# A nanobody against a bacterial anti-sigma factor antagonist

The starting design was a 123-residue nanobody (VHH) set against a patch of helices and loops on a bacterial anti-sigma factor antagonist. All structures and binding outcomes here were predicted by computation, and none was measured in an experiment.

Target sequence: MLSPSIRREQYGELEIVTLRGQFVGGKETDELRATLNEILQGQRHTILLDLSNVTYLNSTALGVLIAAHSSITKRGGKIALCGLSESLENIFVITKLSMVFDIYRDRDAAIQALLSSSTNM

Starting nanobody: DVQLVESGGGLVQPGGSLRLSCVASGFPIGRAITGWVRQAPGKGLEWVSYIGLLGKTKYADSVEGRFAISRDNAKNTLYLQMNRLKPEDTAVYYCAKEYFTDPDTGELHYEIAGQGTQVTVSS

Modelled complex:
């Protein structure tokens, strides 16, 4: 079992949040919620969630992502995902979250897409 | 309304090639797991290939190495390049959406909605 972790870094106007492990509604999911809320209160309106080392998300964790998406969209920002495993892709398709979130293969593809959009400011 | 319109089938000799197209409407093809299934004369549906959200491709053993699935999200179109065709590839080919794997059984689920396109491989 991977120890859960959350790391933030800034890349230009992007806030990149890298997740590791599994998020199942415990303390690790509360920390994710708090991290996303902190970002929403700041100046950066574009968030990339790197899920390449995430092994599982339960319904509580998905709810945190949905709430963050709603909040950032209200502020005129964007939130995107990258690096989903095949099992997470399946979950996102079944739940129709693939219609809600922009999902990229990897960090580089996501950064290119998100920075291109934000240059229209 | 979801629509899937297949085209590009035809009569081809063994060893030949065809490229099938599937134009989707009513949903963005790049946000779904989509693919191809086929139905040979007198048989049930057989999955052929699918492409995941992030572009990872999967193929049935009978076609791997000969067929290549791809998509163009800007045109909302799915493709199947079929090379080195054999008589056993003769079938009506359908594109399908809502592919997913049952997490308990591993069974592949999908839905078809179009009329398909006939591929006939004969001398």
């Amino acid at each position: 079992m991977l120890s859960p972790s959350i790391r933030r870094e800034q890349y230009g106007e992007l806030e990149i949040v890298t997740l590791r492990g599994q998020f199942v509604g415990g303390k690790e999911t509360d920390e994710l919620r708090a991290t996303l809320n902190e970002i929403l209160q700041g100046q950066r309106h574009t968030i990339l969630l790197d899920l390449s080392n995430v092994t599982y998300l339960n319904s509580t964790a998905l709810g945190v992502l949905i709430a963050a998406h709603s909040s950032i969209t209200k502020r005129g920002g964007k939130i995107a995902l990258c690096g989903l495993s095949e099992s997470l892709e399946n979950i996102f398709v079944i739940t129709k979250l693939s219609m809600v979130f922009d999902i990229y293969r990897d960090r580089d593809a996501a950064i290119q897409a998100l920075l291109s959009s934000s240059t229209n400011m | 309304d979801v629509q899937l319109v297949e085209s590009g089938g035809g009569l081809v000799q063994p060893g030949g090639s065809l490229r099938l197209s599937c134009v989707a409407s009513g949903f963005p093809i790049g946000r779904a797991i989509t693919g191809w299934v086929r139905q040979a004369p007198g048989k049930g549906l057989e999955w052929v290939s699918y492409i995941g959200l992030l572009g990872k491709t999967k193929y049935a053993d009978s076609v791997e190495g000969r067929f290549a699935i791809s998509r163009d999200n800007a045109k909302n179109t799915l493709y199947l390049q079929m090379n080195r065709l054999k008589p056993e590839d003769t079938a009506v080919y359908y594109c399908a959406k809502e592919y997913f794997t049952d997490p308990d059984t591993g069974e592949l689920h999908y839905e078809i909605a179009g009329q398909g396109t006939q591929v006939t491989v004969s001398s």

Residues are numbered sequentially along each chain, not by an antibody convention.

The binder's R31 hydrogen-bonded to target S98 and F101, formed a salt bridge with target D102 and, like binder P28, rested against target M99. Binder L53 and L54 lay across a surface running from target E89 toward V93 on one side and I103, Y104 and R105 on the other. Binder I33, F100 and T101 met target V93, I94 and N90, respectively. Further salt bridges joined binder K56 to target E86 and binder E98 to target K96.

Each design was made from, and compared with, the best one so far, called the reference.

## 1. R31S

Serine replaced binder R31, whose side chain reached target D102 and the backbone of S98 and F101. R31S appeared highly detrimental to predicted binding. The variant could not be placed on the target with confidence. Serine is short and uncharged, so it probably could not maintain arginine's polar network.

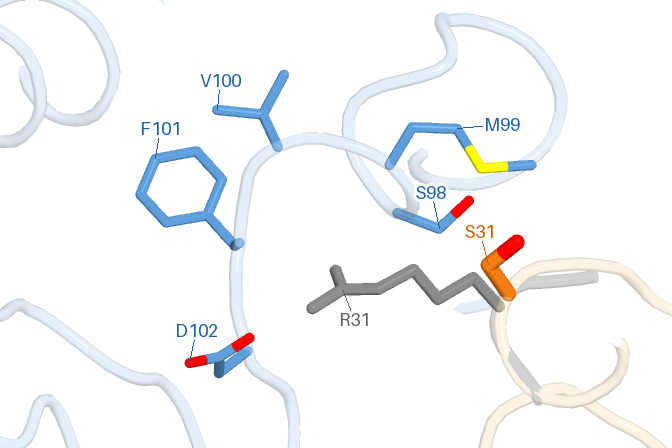
R31S laid onto the earlier design's pose, with the old side chain gray, the new one orange and target residues S98 through D102 blue. Each close-up shows one of several predicted models, with close polar atoms joined by dashes; the text follows the consensus of the predictions, so the two can differ.

## 2. Y99F

This mutation removed the hydroxyl from binder Y99, which only grazed target V93. The Y99F change was predicted to hurt binding. No reliable pose emerged, and so marginal a contact did not explain the loss.

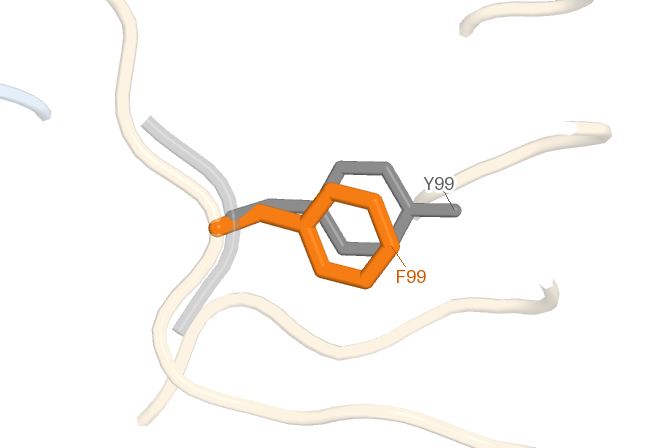
Y99F in the binder, with no target residue close enough to be drawn.

## 3. T101R

Binder T101, whose backbone hydrogen-bonded to target N90, became arginine. The variant's modelled engagement with the target likely faded, and its placement was uncertain. Arginine can make the same backbone bond, so its bulk or charge may have disturbed the loop presenting that backbone.

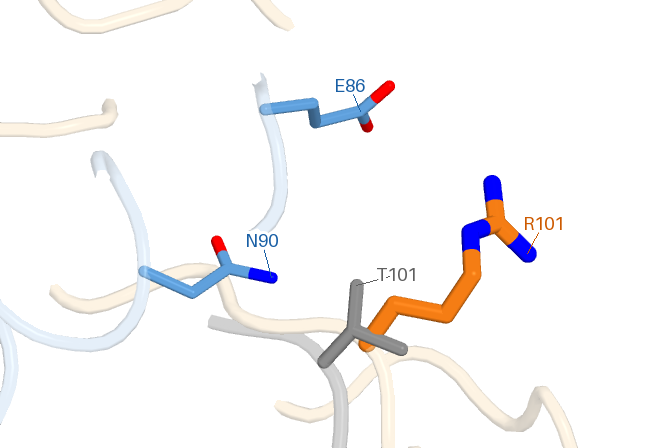
T101R beside target E86 and N90.

## 4. G52Y

Tyrosine replaced binder G52, which made only glancing contact with target E89. When G52Y was applied, contact with the target was expected to strengthen, and this design became the reference.

The new ring packed against target E86 and E89. Nearby, binder L54 gained a backbone hydrogen bond to target E89, while binder L53 lost contact with target S98. Glutamate has a nonpolar stem beneath its charged tip, and tyrosine probably helped by covering such surface where glycine offered no side chain.

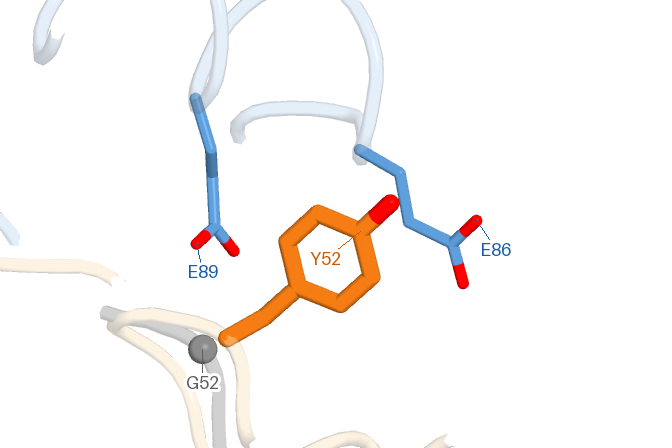
G52Y beside target E86 and E89.

## 5. L54E

Binder L54, which lay against target E89, I103, Y104 and R105, became glutamate. L54E appeared severely detrimental to computed binding, and no dependable complex was obtained. Although target R105 offered a possible charge partner, burying a carboxylate near target I103 and E89 probably cost too much.

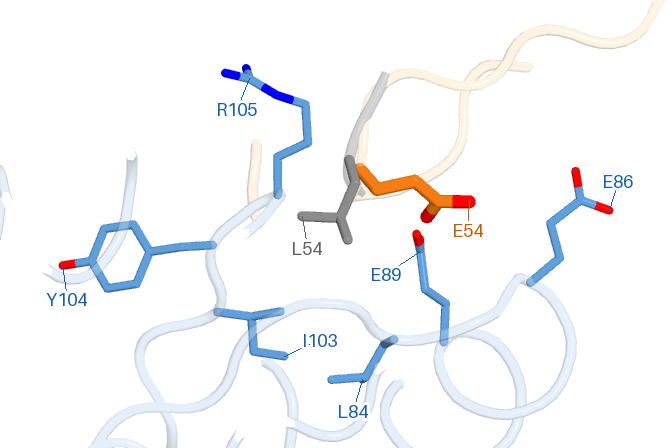
L54E laid onto the earlier design's pose, among target L84, E86, E89, I103, Y104 and R105.

## 6. L54H

The same leucine, between target E89 and the loop around I103, was changed to histidine. The L54H change was predicted to hurt binding badly, and the pose was unresolved. Since an acid and a polar ring both fared poorly, this site probably favored leucine's nonpolar character and shape.

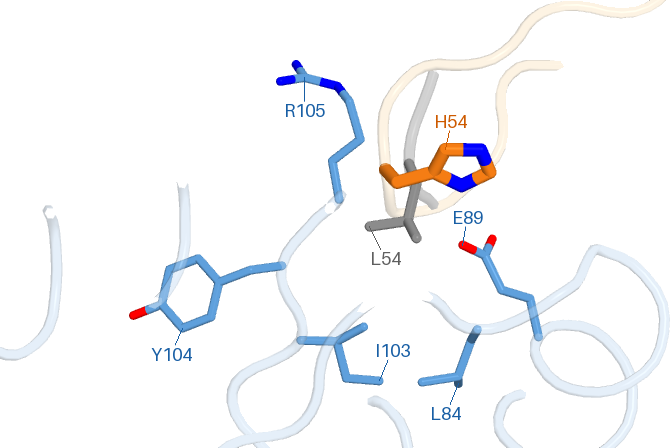
L54H among target L84, E89, I103, Y104 and R105.

## 7. L53F

Phenylalanine replaced binder L53, which touched target E89 and V93 and hydrogen-bonded to E89 through its backbone. The variant's predicted engagement with the target likely intensified, making G52Y/L53F the reference.

F53 kept those contacts and also reached target S98 and I103, while binder L54 settled against target L84. The larger ring apparently filled this partly hydrophobic space more completely.

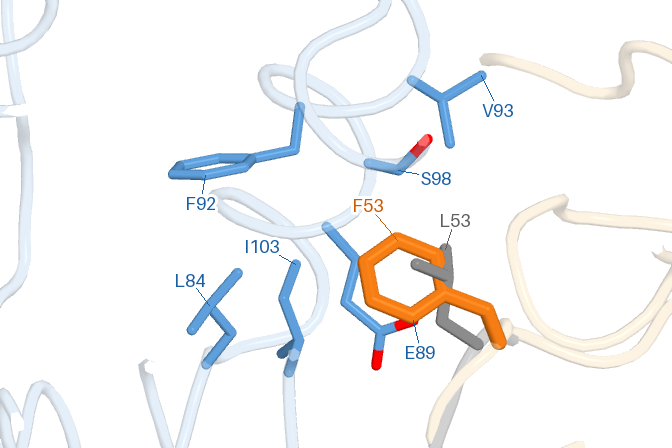
L53F among target L84, E89, F92, V93, S98 and I103.

## 8. Y52G

Binder Y52, resting on target E86 and E89, was returned to glycine. With Y52G applied, contact with the target was expected to weaken sharply. Glycine only brushed E89, and binder L54 lost its contact with target R105. This suggested that tyrosine both supplied packing and helped position its loop, roles that binder F53 could not take over.

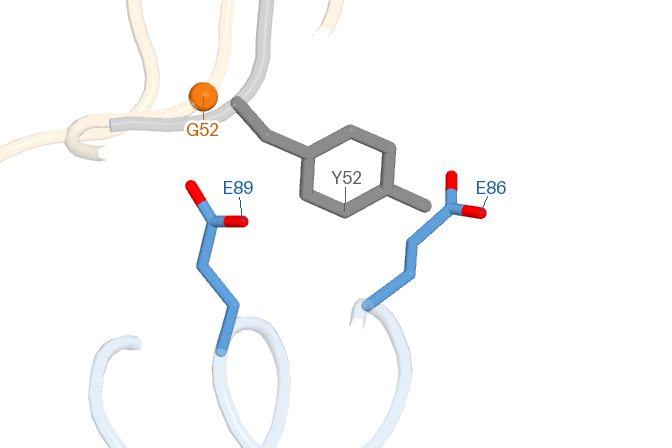
Y52G beside target E86 and E89.

## 9. K58A

In the reference, binder K58 formed a salt bridge with target E86, and here it became alanine. K58A appeared strongly detrimental to modelled binding. The variant had no trustworthy pose, but losing the positive partner for E86 was a plausible cause.

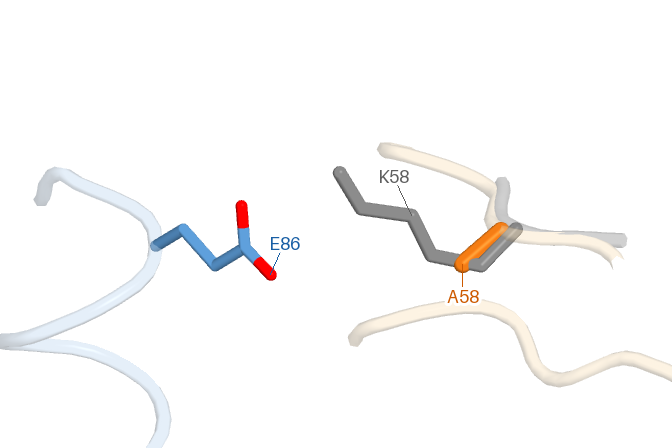
K58A beside target E86.

## 10. K58G

Glycine then replaced the same lysine opposite target E86. The K58G change was computed to hurt binding greatly, and the binder's position was again uncertain. Glycine adds flexibility, but alanine had also fared badly, so the missing lysine side chain was the simpler explanation for both.

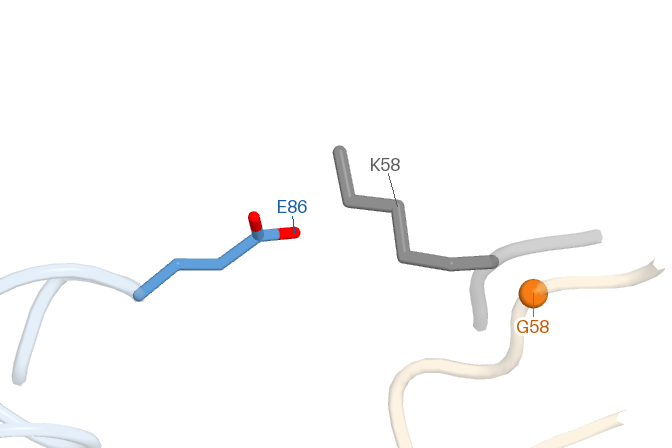
K58G beside target E86.

## 11. F100R

Binder F100, whose ring leaned on target I94, became arginine. The variant's engagement with the target was predicted to fade steeply, and no convincing arrangement was found. Isoleucine's side chain offers nothing to pair with a charge, so this spot probably needed a nonpolar partner.

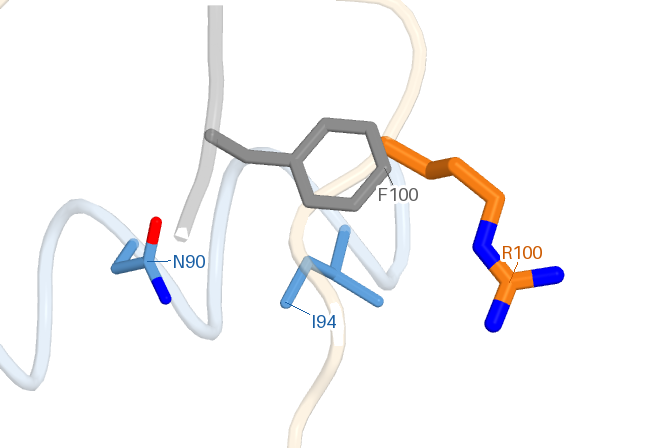
F100R laid onto the earlier design's pose, beside target N90 and I94.

## 12. R31E

Glutamate replaced binder R31, which paired with target D102 and also contacted S98, M99 and F101 there. When R31E was applied, binding was expected to weaken greatly. The new contacts could not be assigned reliably. Reversing the charge probably introduced repulsion from D102 while removing the hydrogen-bond donors that served the target's backbone.

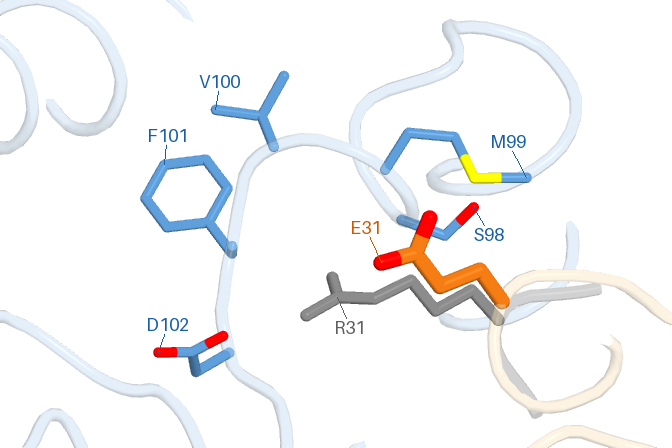
R31E laid onto the earlier design's pose, beside target S98 through D102.

## 13. Y52N

Asparagine replaced the binder's Y52 ring over target E86 and E89. Y52N appeared very detrimental to predicted binding, leaving the pose in doubt. Together with the glycine result, this suggested that the position needed a broad packing surface, which a small polar side chain could not supply.

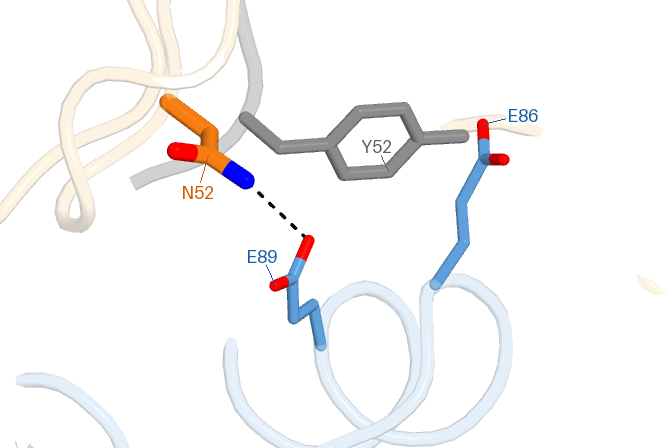
Y52N beside target E86 and E89.

## 14. Y99M

Binder Y99, still just skimming target V93, became methionine. The Y99M change was predicted to help binding, and G52Y/L53F/Y99M became the reference.

Methionine touched V93 just as lightly, so the contacts did not explain the gain. A flexible side chain may have fitted within the binder better than either aromatic ring, but that remained conjecture.

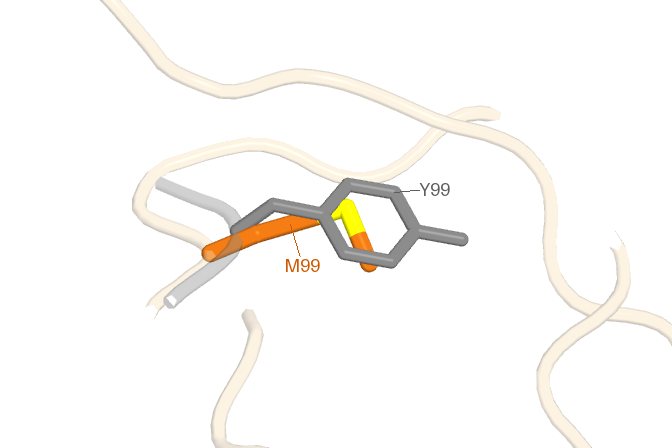
Y99M in the binder, with no target residue close enough to be drawn.

## 15. Y52G

With binder M99 in place, glycine again replaced Y52, which still lay against target E86 and E89. The variant's modelled engagement likely faded by a wide margin, this time without a reliable pose. The methionine apparently could not compensate for the missing ring.

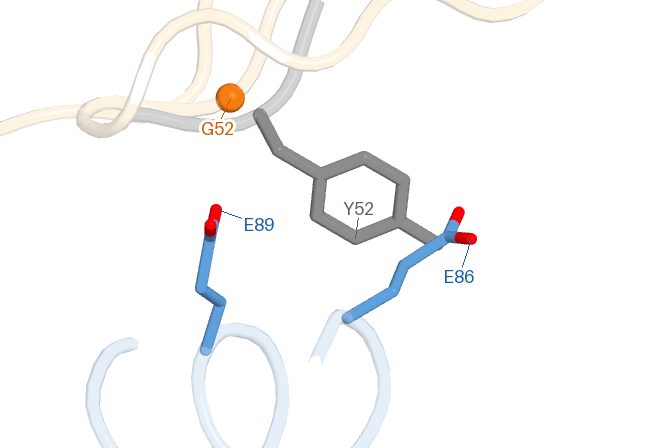
Y52G with target E86 and E89.

## 16. R31N

Binder R31, spanning target S98, M99, F101 and D102, became asparagine. With R31N applied, contact with the target was expected to weaken substantially.

N31 still hydrogen-bonded to target S98 and touched target M99, but lost the bond to the F101 backbone and the salt bridge with D102. Arginine's combination of reach and positive charge, absent from all three replacements, was probably what mattered.

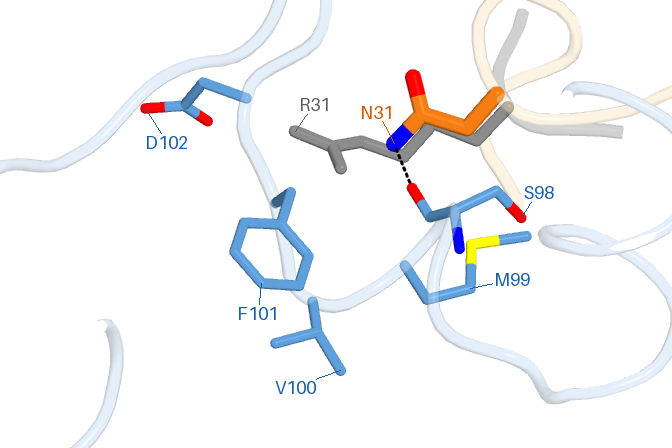
R31N beside target S98 through D102.

## 17. F53L

Binder F53, in contact with target E89, V93, S98 and I103, was returned to leucine. F53L appeared detrimental to computed binding. Leucine kept its backbone hydrogen bond and its packing with E89 and V93 but fell short of S98 and I103, supporting the idea that the ring helped through its extra reach.

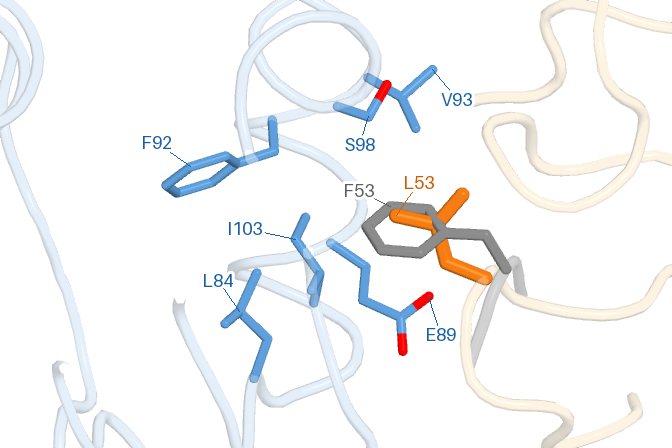
F53L among target L84, E89, F92, V93, S98 and I103.

## The final design and what the target wants

The best design carried G52Y/L53F/Y99M. It was predicted to bind far better than the start, and its interface was modelled with confidence.

Final nanobody: DVQLVESGGGLVQPGGSLRLSCVASGFPIGRAITGWVRQAPGKGLEWVSYIYFLGKTKYADSVEGRFAISRDNAKNTLYLQMNRLKPEDTAVYYCAKEMFTDPDTGELHYEIAGQGTQVTVSS

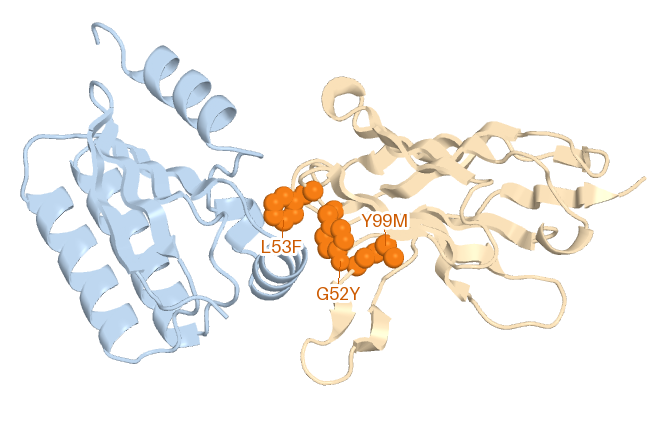
The whole final complex, with the target pale blue, the binder pale orange and the side chains that differ from the start as orange spheres.

The predictions favored a large packing surface at binder positions 52 to 54: tyrosine over target E86 and E89, phenylalanine reaching target V93, S98 and I103, and leucine against target L84 and the I103 to R105 loop. They also favored a hydrophobic ring at binder position 100, facing target I94.

Around that packing, they favored long, positive side chains, with binder R31 serving target D102 and the nearby backbone and binder K58 pairing with target E86. Methionine was preferred to tyrosine or phenylalanine at binder position 99, for reasons the contacts left open.

The binder changes to avoid, according to the predictions, were smaller residues at 52 or 53, polar or charged ones at 54, arginine at 100 or 101, and loss of length and positive charge at 31 or 58.